# Editing a minibinder against a DUF427 protein

A tryptophan, its broad ring carried on a strand near several tyrosines, marks one surface of our target, a DUF427 domain-containing protein from Chloroflexota.

Target sequence: MTLTIKEKQSETIIAEGEPNETVRVFEGNWYFAPDAVNMDKLHITERTYTCPYKGTCYWIDLETSDGKIHKNVGWVYRQPKKGYEFIKDQIAFYARNTGGTVAVNSDPTPSPLEPISGFIKRLLHI

Starting binder, a helical chain of 78 residues: MFLRELIAEMKASPNRRVRRMGRKLEEHADEYSDWAVQNAFAQFVRDNEGASDREALRRLLHFIKELFKPVLADLPDD

Co-folded model of the target and the binder:
Amino acid sequence: MTLTIKEKQSETIIAEGEPNETVRVFEGNWYFAPDAVNMDKLHITERTYTCPYKGTCYWIDLETSDGKIHKNVGWVYRQPKKGYEFIKDQIAFYARNTGGTVAVNSDPTPSPLEPISGFIKRLLHI
Amino acid sequence: MFLRELIAEMKASPNRRVRRMGRKLEEHADEYSDWAVQNAFAQFVRDNEGASDREALRRLLHFIKELFKPVLADLPDD
């Protein structure tokens, strides 16, 4: 199974990896090793988002060759809090399509069609 | 359709914050891969099924907000 982030219009590969090798699926998002990411068109910004558990990340924008800027396509944690060191300096992207990126899984077939977990249902109805 | 089922369960919750998140997600459901959402929740379950219900619910609401943060970022953190 290969996870790929593409620039939406050009279909240029921005990031690509295999789970548990060069990309980690964490909290539903894809955290790539920096070596698996084409940083040429990505801009790590000074804009931040602060998570009470993971710490502060910096938003990443995508600049296409036509000069268009696609804001907040990804993010990076430089100083994650204790317990989250494994995401330090990984380049994270949404596991979904954005205005500027497309998330592709080479094996789109999900696990057997299961209803939502009874654990999740129970929690949502407390 | 995992995402649709999730939204339905959220909208049926006795918790007002959960219902609000569910209604907001419904407006954006087409933006999300059902596979990606299903796998994210499967991982959440594995990581948290040993926690108390109160702690697990707190973690679940945080997890949902992080997973869908472009859509849910404006909702209150209670």
């Amino acid at each position: 199974m290969t996870l790929t982030i593409k620039e939406k219009q050009s279909e240029t590969i921005i990031a690509e990896g295999e789970p548990n090798e060069t990309v980690r699926v964490f909290e539903g998002n894809w955290y790539f090793a920096p070596d698996a990411v084409n940083m040429d068109k990505l801009h790590i910004t000074e804009r931040t988002y602060t998570c009470p558990y993971k710490g502060t990340c910096y938003w990443i924008d995508l600049e296409t060759s036509d000069g268009k800027i696609h804001k907040n396509v990804g993010w990076v944690y430089r100083q994650p809090k204790k317990g989250y060191e494994f995401i330090k300096d990984q380049i994270a992207f949404y596991a979904r399509n954005t205005g500027g990126t497309v998330a592709v899984n080479s094996d789109p077939t999900p696990s057997p069609l299961e209803p939502i977990s009874g654990f999740i249902k129970r929690l949502l109805h407390i | 359709m995992f995402l649709r089922e999730l939204i339905a369960e959220m909208k049926a919750s006795p918790n007002r914050r959960v219902r609000r998140m569910g209604r907001k997600l419904e407006e954006h459901a087409d933006e999300y891969s059902d596979w990606a959402v299903q796998n994210a929740f499967a991982q959440f379950v594995r990581d948290n099924e040993g926690a108390s219900d109160r702690e697990a619910l707190r973690r679940l609401l945080h997890f949902i907000k992080e997973l869908f943060k472009p859509v849910l970022a404006d909702l209150p953190d209670d």

All structures and binding changes here come from computation, not laboratory measurement. Each variant is made from the best design so far, the incumbent, and compared with it. Edits always refer to the binder.

## L67I

Is the L67I variant a better binder than the starting design? No, they are predicted to be on par. This edit in helix 4 moves a branch in a hydrophobic side chain, but neither design settles into a reliable pose, so there are no contacts to compare.

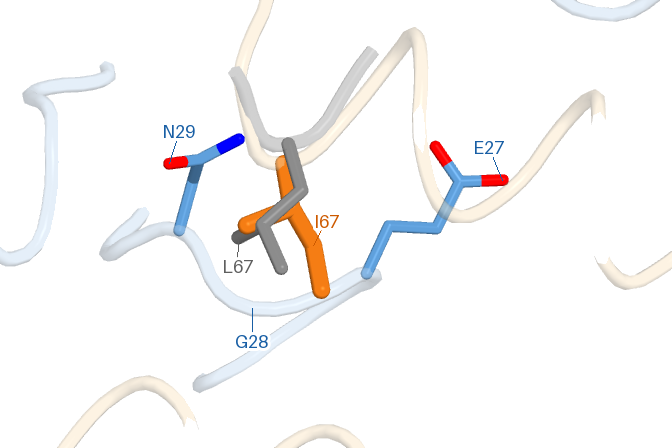
L67I near target E27, G28 and N29, with the old side chain gray, the new one orange and target residues blue. Throughout, dashed lines are the polar contacts of just the one model drawn; the description keeps to bonds found in a majority of the models.

## E5D

Does E5D hurt or help binding? Neither, by prediction. Shortening this acid in helix 1 leaves the binder's placement just as uncertain.

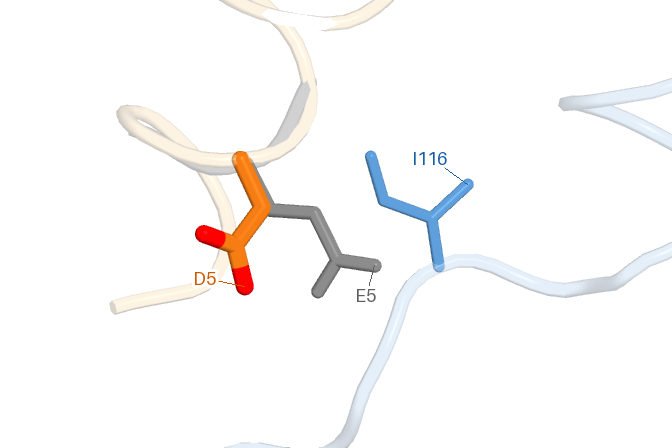
E5D near target I116, with the old binder laid onto the new pose.

## Q38R, R46V and E66N

Does this variant lose affinity? No, predicted affinity is preserved. Some contacts emerge: in helix 3, R38 lies against target L113 while V46 finds no lasting partner. In helix 4, N66 hydrogen-bonds to target K54 and makes a backbone hydrogen bond with N29. These bring no overall gain, and the starting design stays.

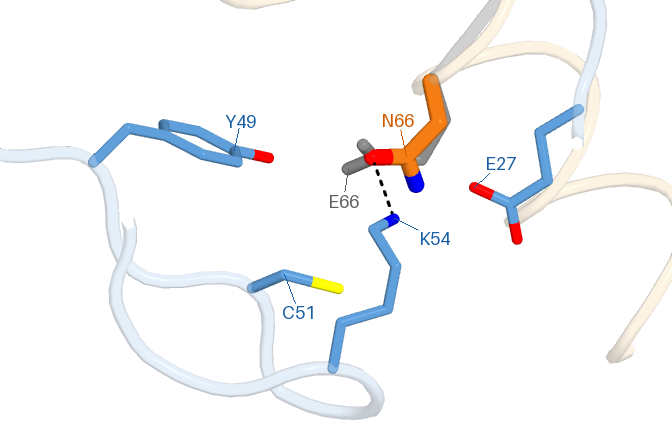
E66N with target E27, Y49, C51 and K54.

## P70D

Is the binder improved by P70D? It appears so, and the predicted gain is large. The proline version has no dependable pose. The aspartate, in helix 5, forms a salt bridge with target R96, rests against Y94 and makes a backbone hydrogen bond with it. Pairing an acid with the arginine plausibly anchors the binder, and removing proline's rigid ring may help too. This variant becomes the incumbent.

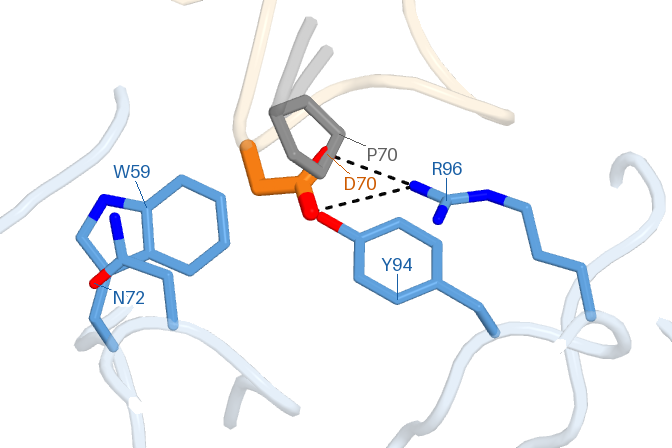
P70D with target W59, N72, Y94 and R96.

## L67I with D70 in place

Up, down or flat: where does L67I take binding now? Up, in the prediction. Leucine and isoleucine both sit against target G28 and make a backbone hydrogen bond with R96, so the contacts do not explain the gain. An edit that made no difference earlier may matter once the binder has a defined pose. I67 is carried forward.

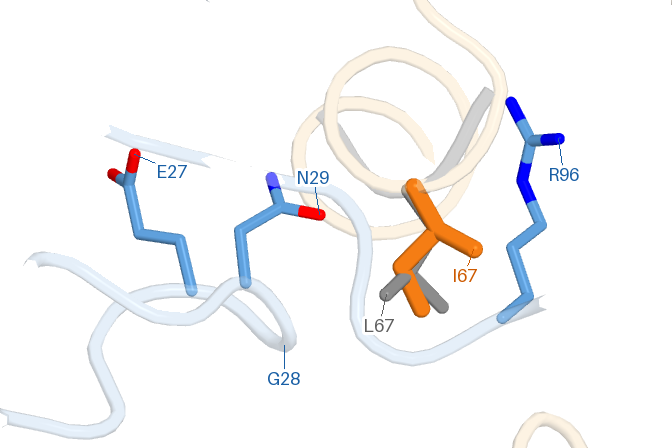
L67I with target E27, G28, N29 and R96.

## E5D with I67 and D70 in place

Is the E5D variant tighter or looser than the incumbent? Neither; computed affinity matches. E5 touches target P115 and I116 and hydrogen-bonds to the I116 backbone. The shorter D5 retains only the I116 packing, suggesting that the extra reach matters little. The incumbent stands.

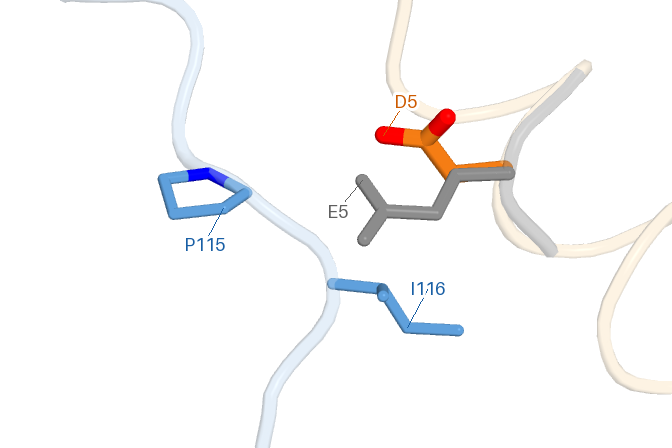
E5D beside target P115 and I116.

## Q38R

Does Q38R alone make a better binder? No, a poorer one is predicted. Q38 in helix 3 lies against target S111 and hydrogen-bonds to its backbone, whereas arginine only grazes S111 and P112. Binder S33 gains contact with target N97, but the compact amide seems to suit this loop better than a long, charged chain.

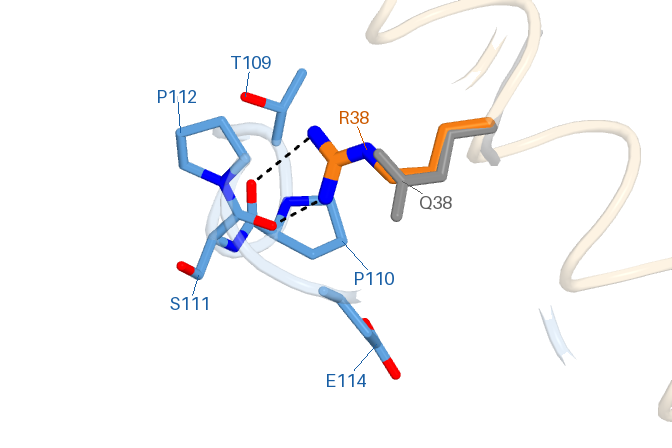
Q38R beside the target stretch T109 to P112, with E114.

## N39Q, F63I and K69E

Do these edits hurt or help? They hurt predicted binding severely. Position 39 in helix 3 trades glancing contact with target T109 and S111 for a brush with V25. In helix 4, I63 keeps target E27 but loses G28.

K69 in helix 5 lies among the target's aromatic Y49, W59, W75 and Y94, while E69 keeps only W59 packing and a hydrogen bond to Y94. Elsewhere, links to target R96 and N97 form as those to K121, N105 and P108 vanish. Aromatic rings accommodate lysine's long chain and positive charge well, making K69E a likely culprit, though no variant isolates it.

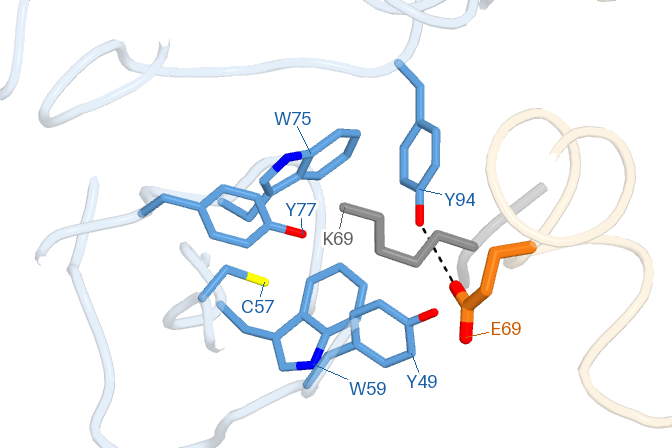
K69E among target Y49, C57, W59, W75, Y77 and Y94.

## S33Q

Does the S33Q variant lose affinity? Yes, predicted affinity falls. This loop serine scarcely reaches target N97, and glutamine presses against it more fully. However, binder W35 loses its packing with target N105 and P108, so the larger residue may displace a useful neighbour.

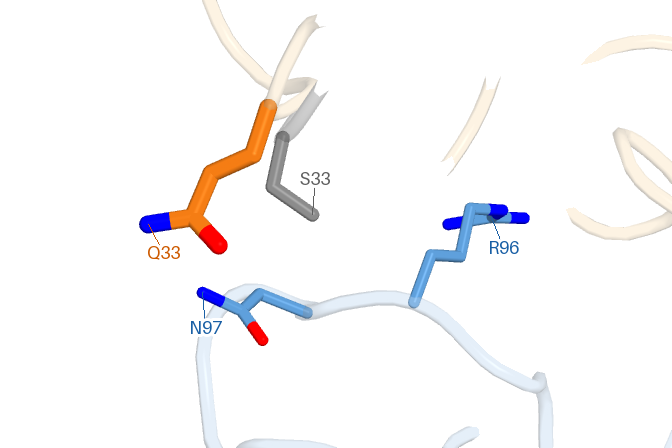
S33Q near target R96 and N97.

## M1S, E5D and V18A

Is the binder improved by these edits? It appears so, by prediction. Neither residue at position 1 holds the target, position 18 in helix 2 only skims target L124 either way, and D5 again retains just I116. The gains lie elsewhere: binder S13 and L57 meet target L124, and binder L60 meets I120.

Smaller side chains may let the binder settle closer to this hydrophobic helix. E5D alone was neutral, and the credit cannot be assigned to one edit. All three join the incumbent.

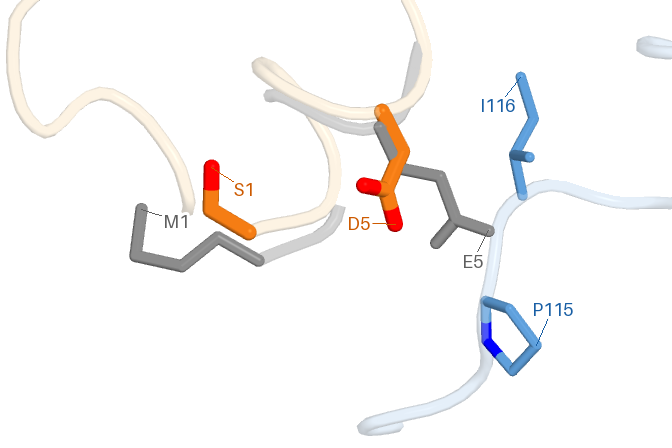
E5D and M1S, with target P115 and I116.

## A12R

Does A12R move binding up, down or flat? The prediction is flat. Alanine and arginine at this helix 1 position both just brush target H125, so the added charge finds no partner. Binder Q38 loses its hydrogen bond to the target P112 backbone without evident cost. A12 stays.

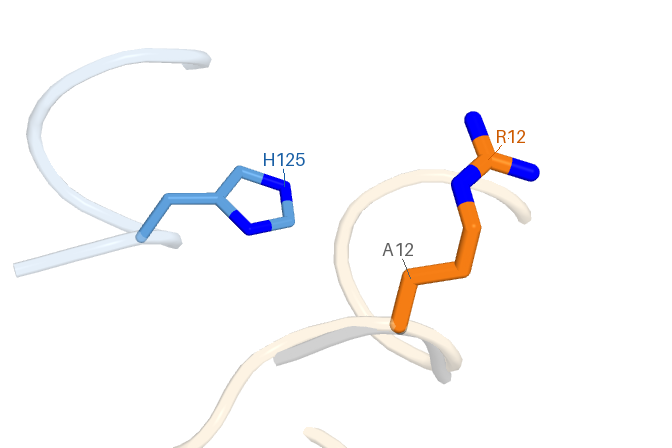
A12R near target H125.

## E9D

Is the E9D variant tighter or looser? Neither; it is expected to match the incumbent. The shorter acid in helix 1 keeps the salt bridge to target K121 and the hydrogen bond to H125. Packing with target I116 thins while contacts with L113 appear, perhaps an even trade. E9 stays.

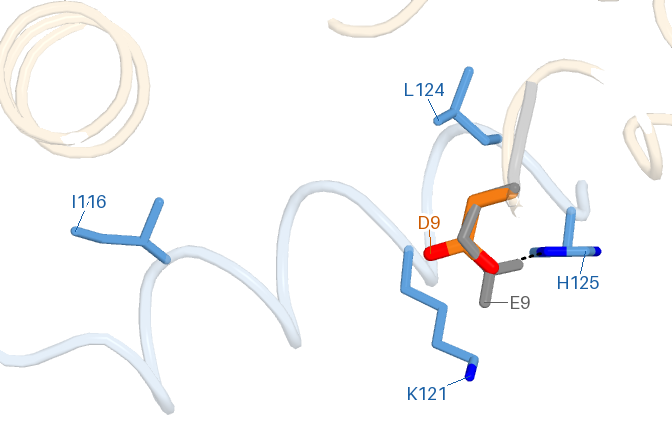
E9D with target I116, K121, L124 and H125.

## A12L, Y32M and I67M

Does this combination beat the incumbent? No, the two are modelled as on par. L12 remains marginal to target H125, and loop residue M32 grazes R96, where Y32 also grazed N97. M67 keeps the backbone hydrogen bond to target R96 and restores G28 packing, which I67 lacks in this incumbent. A backbone bond can survive many side-chain swaps. None of these edits is kept.

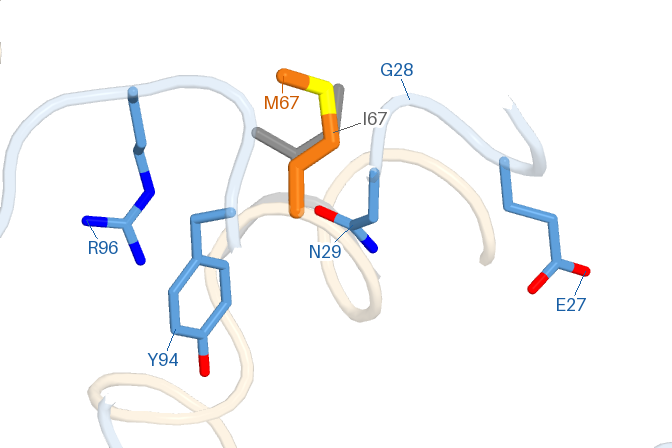
I67M with target E27, G28, N29, Y94 and R96.

## F44W, F68H and D70N

Do these edits help or hurt? They are predicted to hurt. W44 in helix 3 makes fuller contact than phenylalanine with target F119 and L123, but loop residue H68 loosens the packing F68 had with target R96. N70 keeps its contacts with target Y94, yet offers R96 a neutral hydrogen bond in place of a salt bridge. A weaker hold on the arginine is a plausible cause, although the edits cannot be separated.

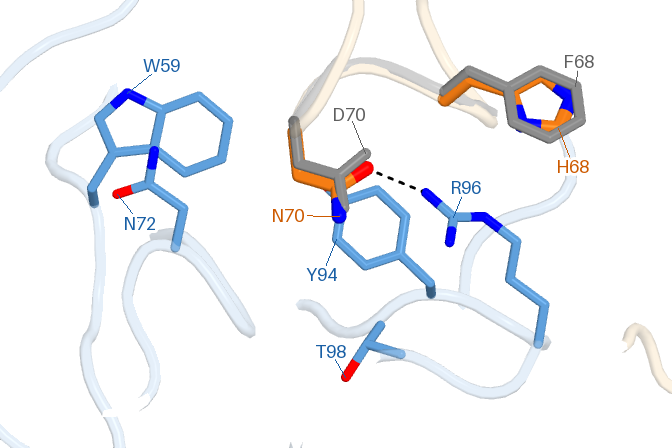
D70N and F68H with target W59, N72, Y94, R96 and T98.

## D70Y

Does the D70Y variant lose affinity? Yes, the predicted loss is large. Tyrosine retains the backbone hydrogen bond with target Y94 and spreads over N72, Y94 and T98, but the R96 salt bridge is gone. The binder also gains contacts at target Y49 and W59 while losing others at I120, K121 and L124. Bulk apparently cannot replace the charge here, and it may shift the whole pose.

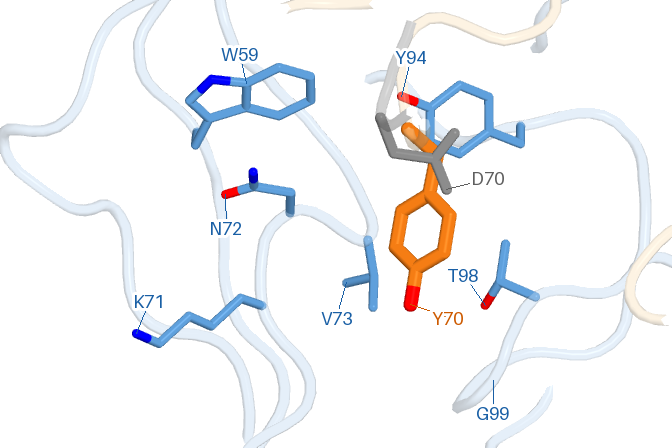
D70Y with target W59, K71, N72, V73, Y94, T98 and G99.

## E9A

Is the binder improved by E9A? It appears not; predicted binding is unchanged. Alanine gives up the salt bridge to target K121, the hydrogen bond to H125 and the I116 packing. Together with E9D, this suggests that these links are dispensable, perhaps because water competes for the polar groups. The incumbent keeps E9.

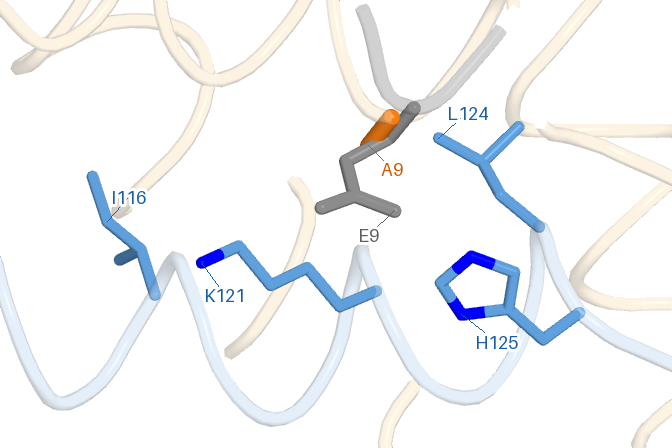
E9A with target I116, K121, L124 and H125.

## L61Y

Up, down or flat for L61Y? Down, as computed. Both side chains at this helix 4 position only skim target L124, but with tyrosine, binder L57 loses its own contact with L124. The larger ring may disturb nearby packing while adding none.

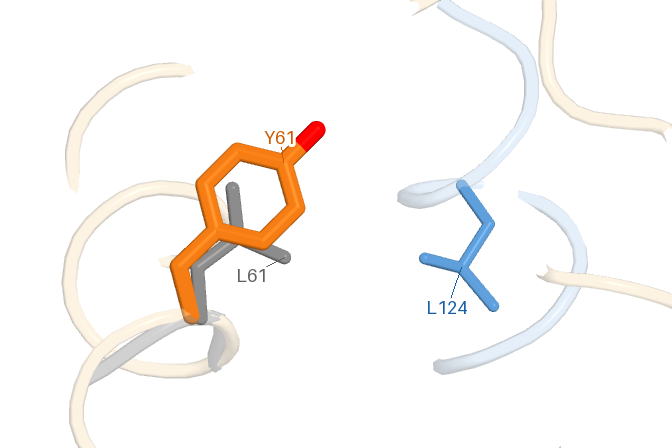
L61Y near target L124.

## H62R

Is the H62R variant tighter or looser than the incumbent? Much looser, by prediction. H62 in helix 4 hydrogen-bonds to target E27 and nestles against E27 and Y53. Arginine might seem a natural partner for the acid, yet it loses E27 and touches and hydrogen-bonds to Y53 alone. Binder Q38 and L60 also lose links to target P112 and I120. Histidine's compact ring probably fits where a longer chain cannot.

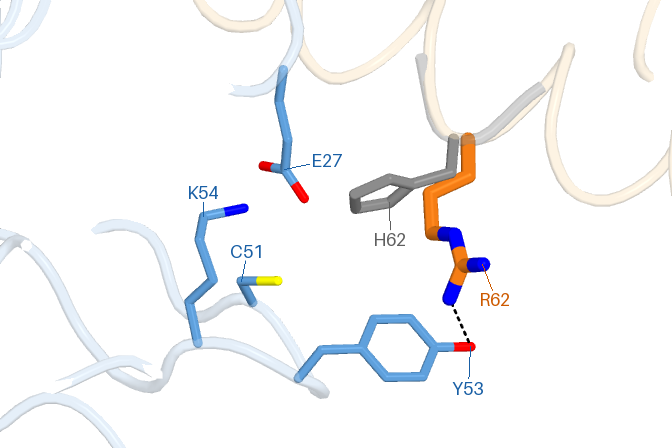
H62R with target E27, C51, Y53 and K54.

## What this target wants

The best design carries M1S, E5D, V18A, L67I and P70D. It has a confidently modelled interface and is predicted to bind far better than the start.

Final sequence: SFLRDLIAEMKASPNRRARRMGRKLEEHADEYSDWAVQNAFAQFVRDNEGASDREALRRLLHFIKEIFKDVLADLPDD

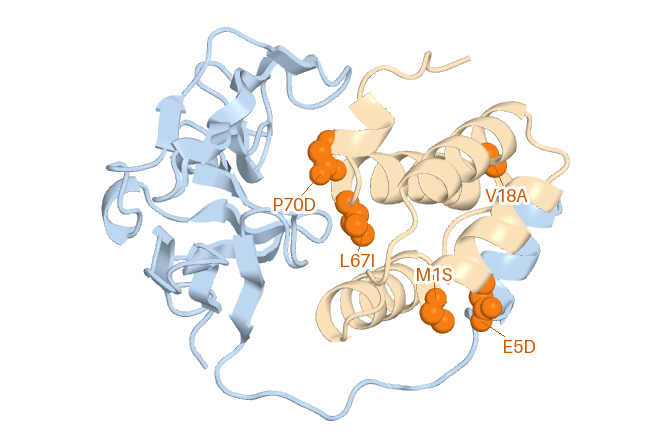
The final complex, with the target pale blue, the binder pale orange and side chains that differ from the start as orange spheres.

The predictions most clearly favor a small acid at binder position 70, paired with target R96 beside Y94, and a histidine at 62 between target E27 and Y53. They also favor isoleucine over leucine at 67 and glutamine over arginine at 38. Lysine at 69, among the target's aromatic rings, and phenylalanines at 63 and 68 look worth keeping, though they were changed only alongside other edits.

The target helix bearing F119, I120, L123 and L124 is met by hydrophobic binder residues, including F41, V45, L57 and L60, whose individual importance is untested. Positions 5, 9 and 12 tolerate the substitutions tried, so a modelled salt bridge is not always essential.

The predictions argue against tyrosine at 70 or 61, arginine at 62 or 38, and glutamine at 33. Each adds bulk, and each comes with the loss of a contact the binder already had.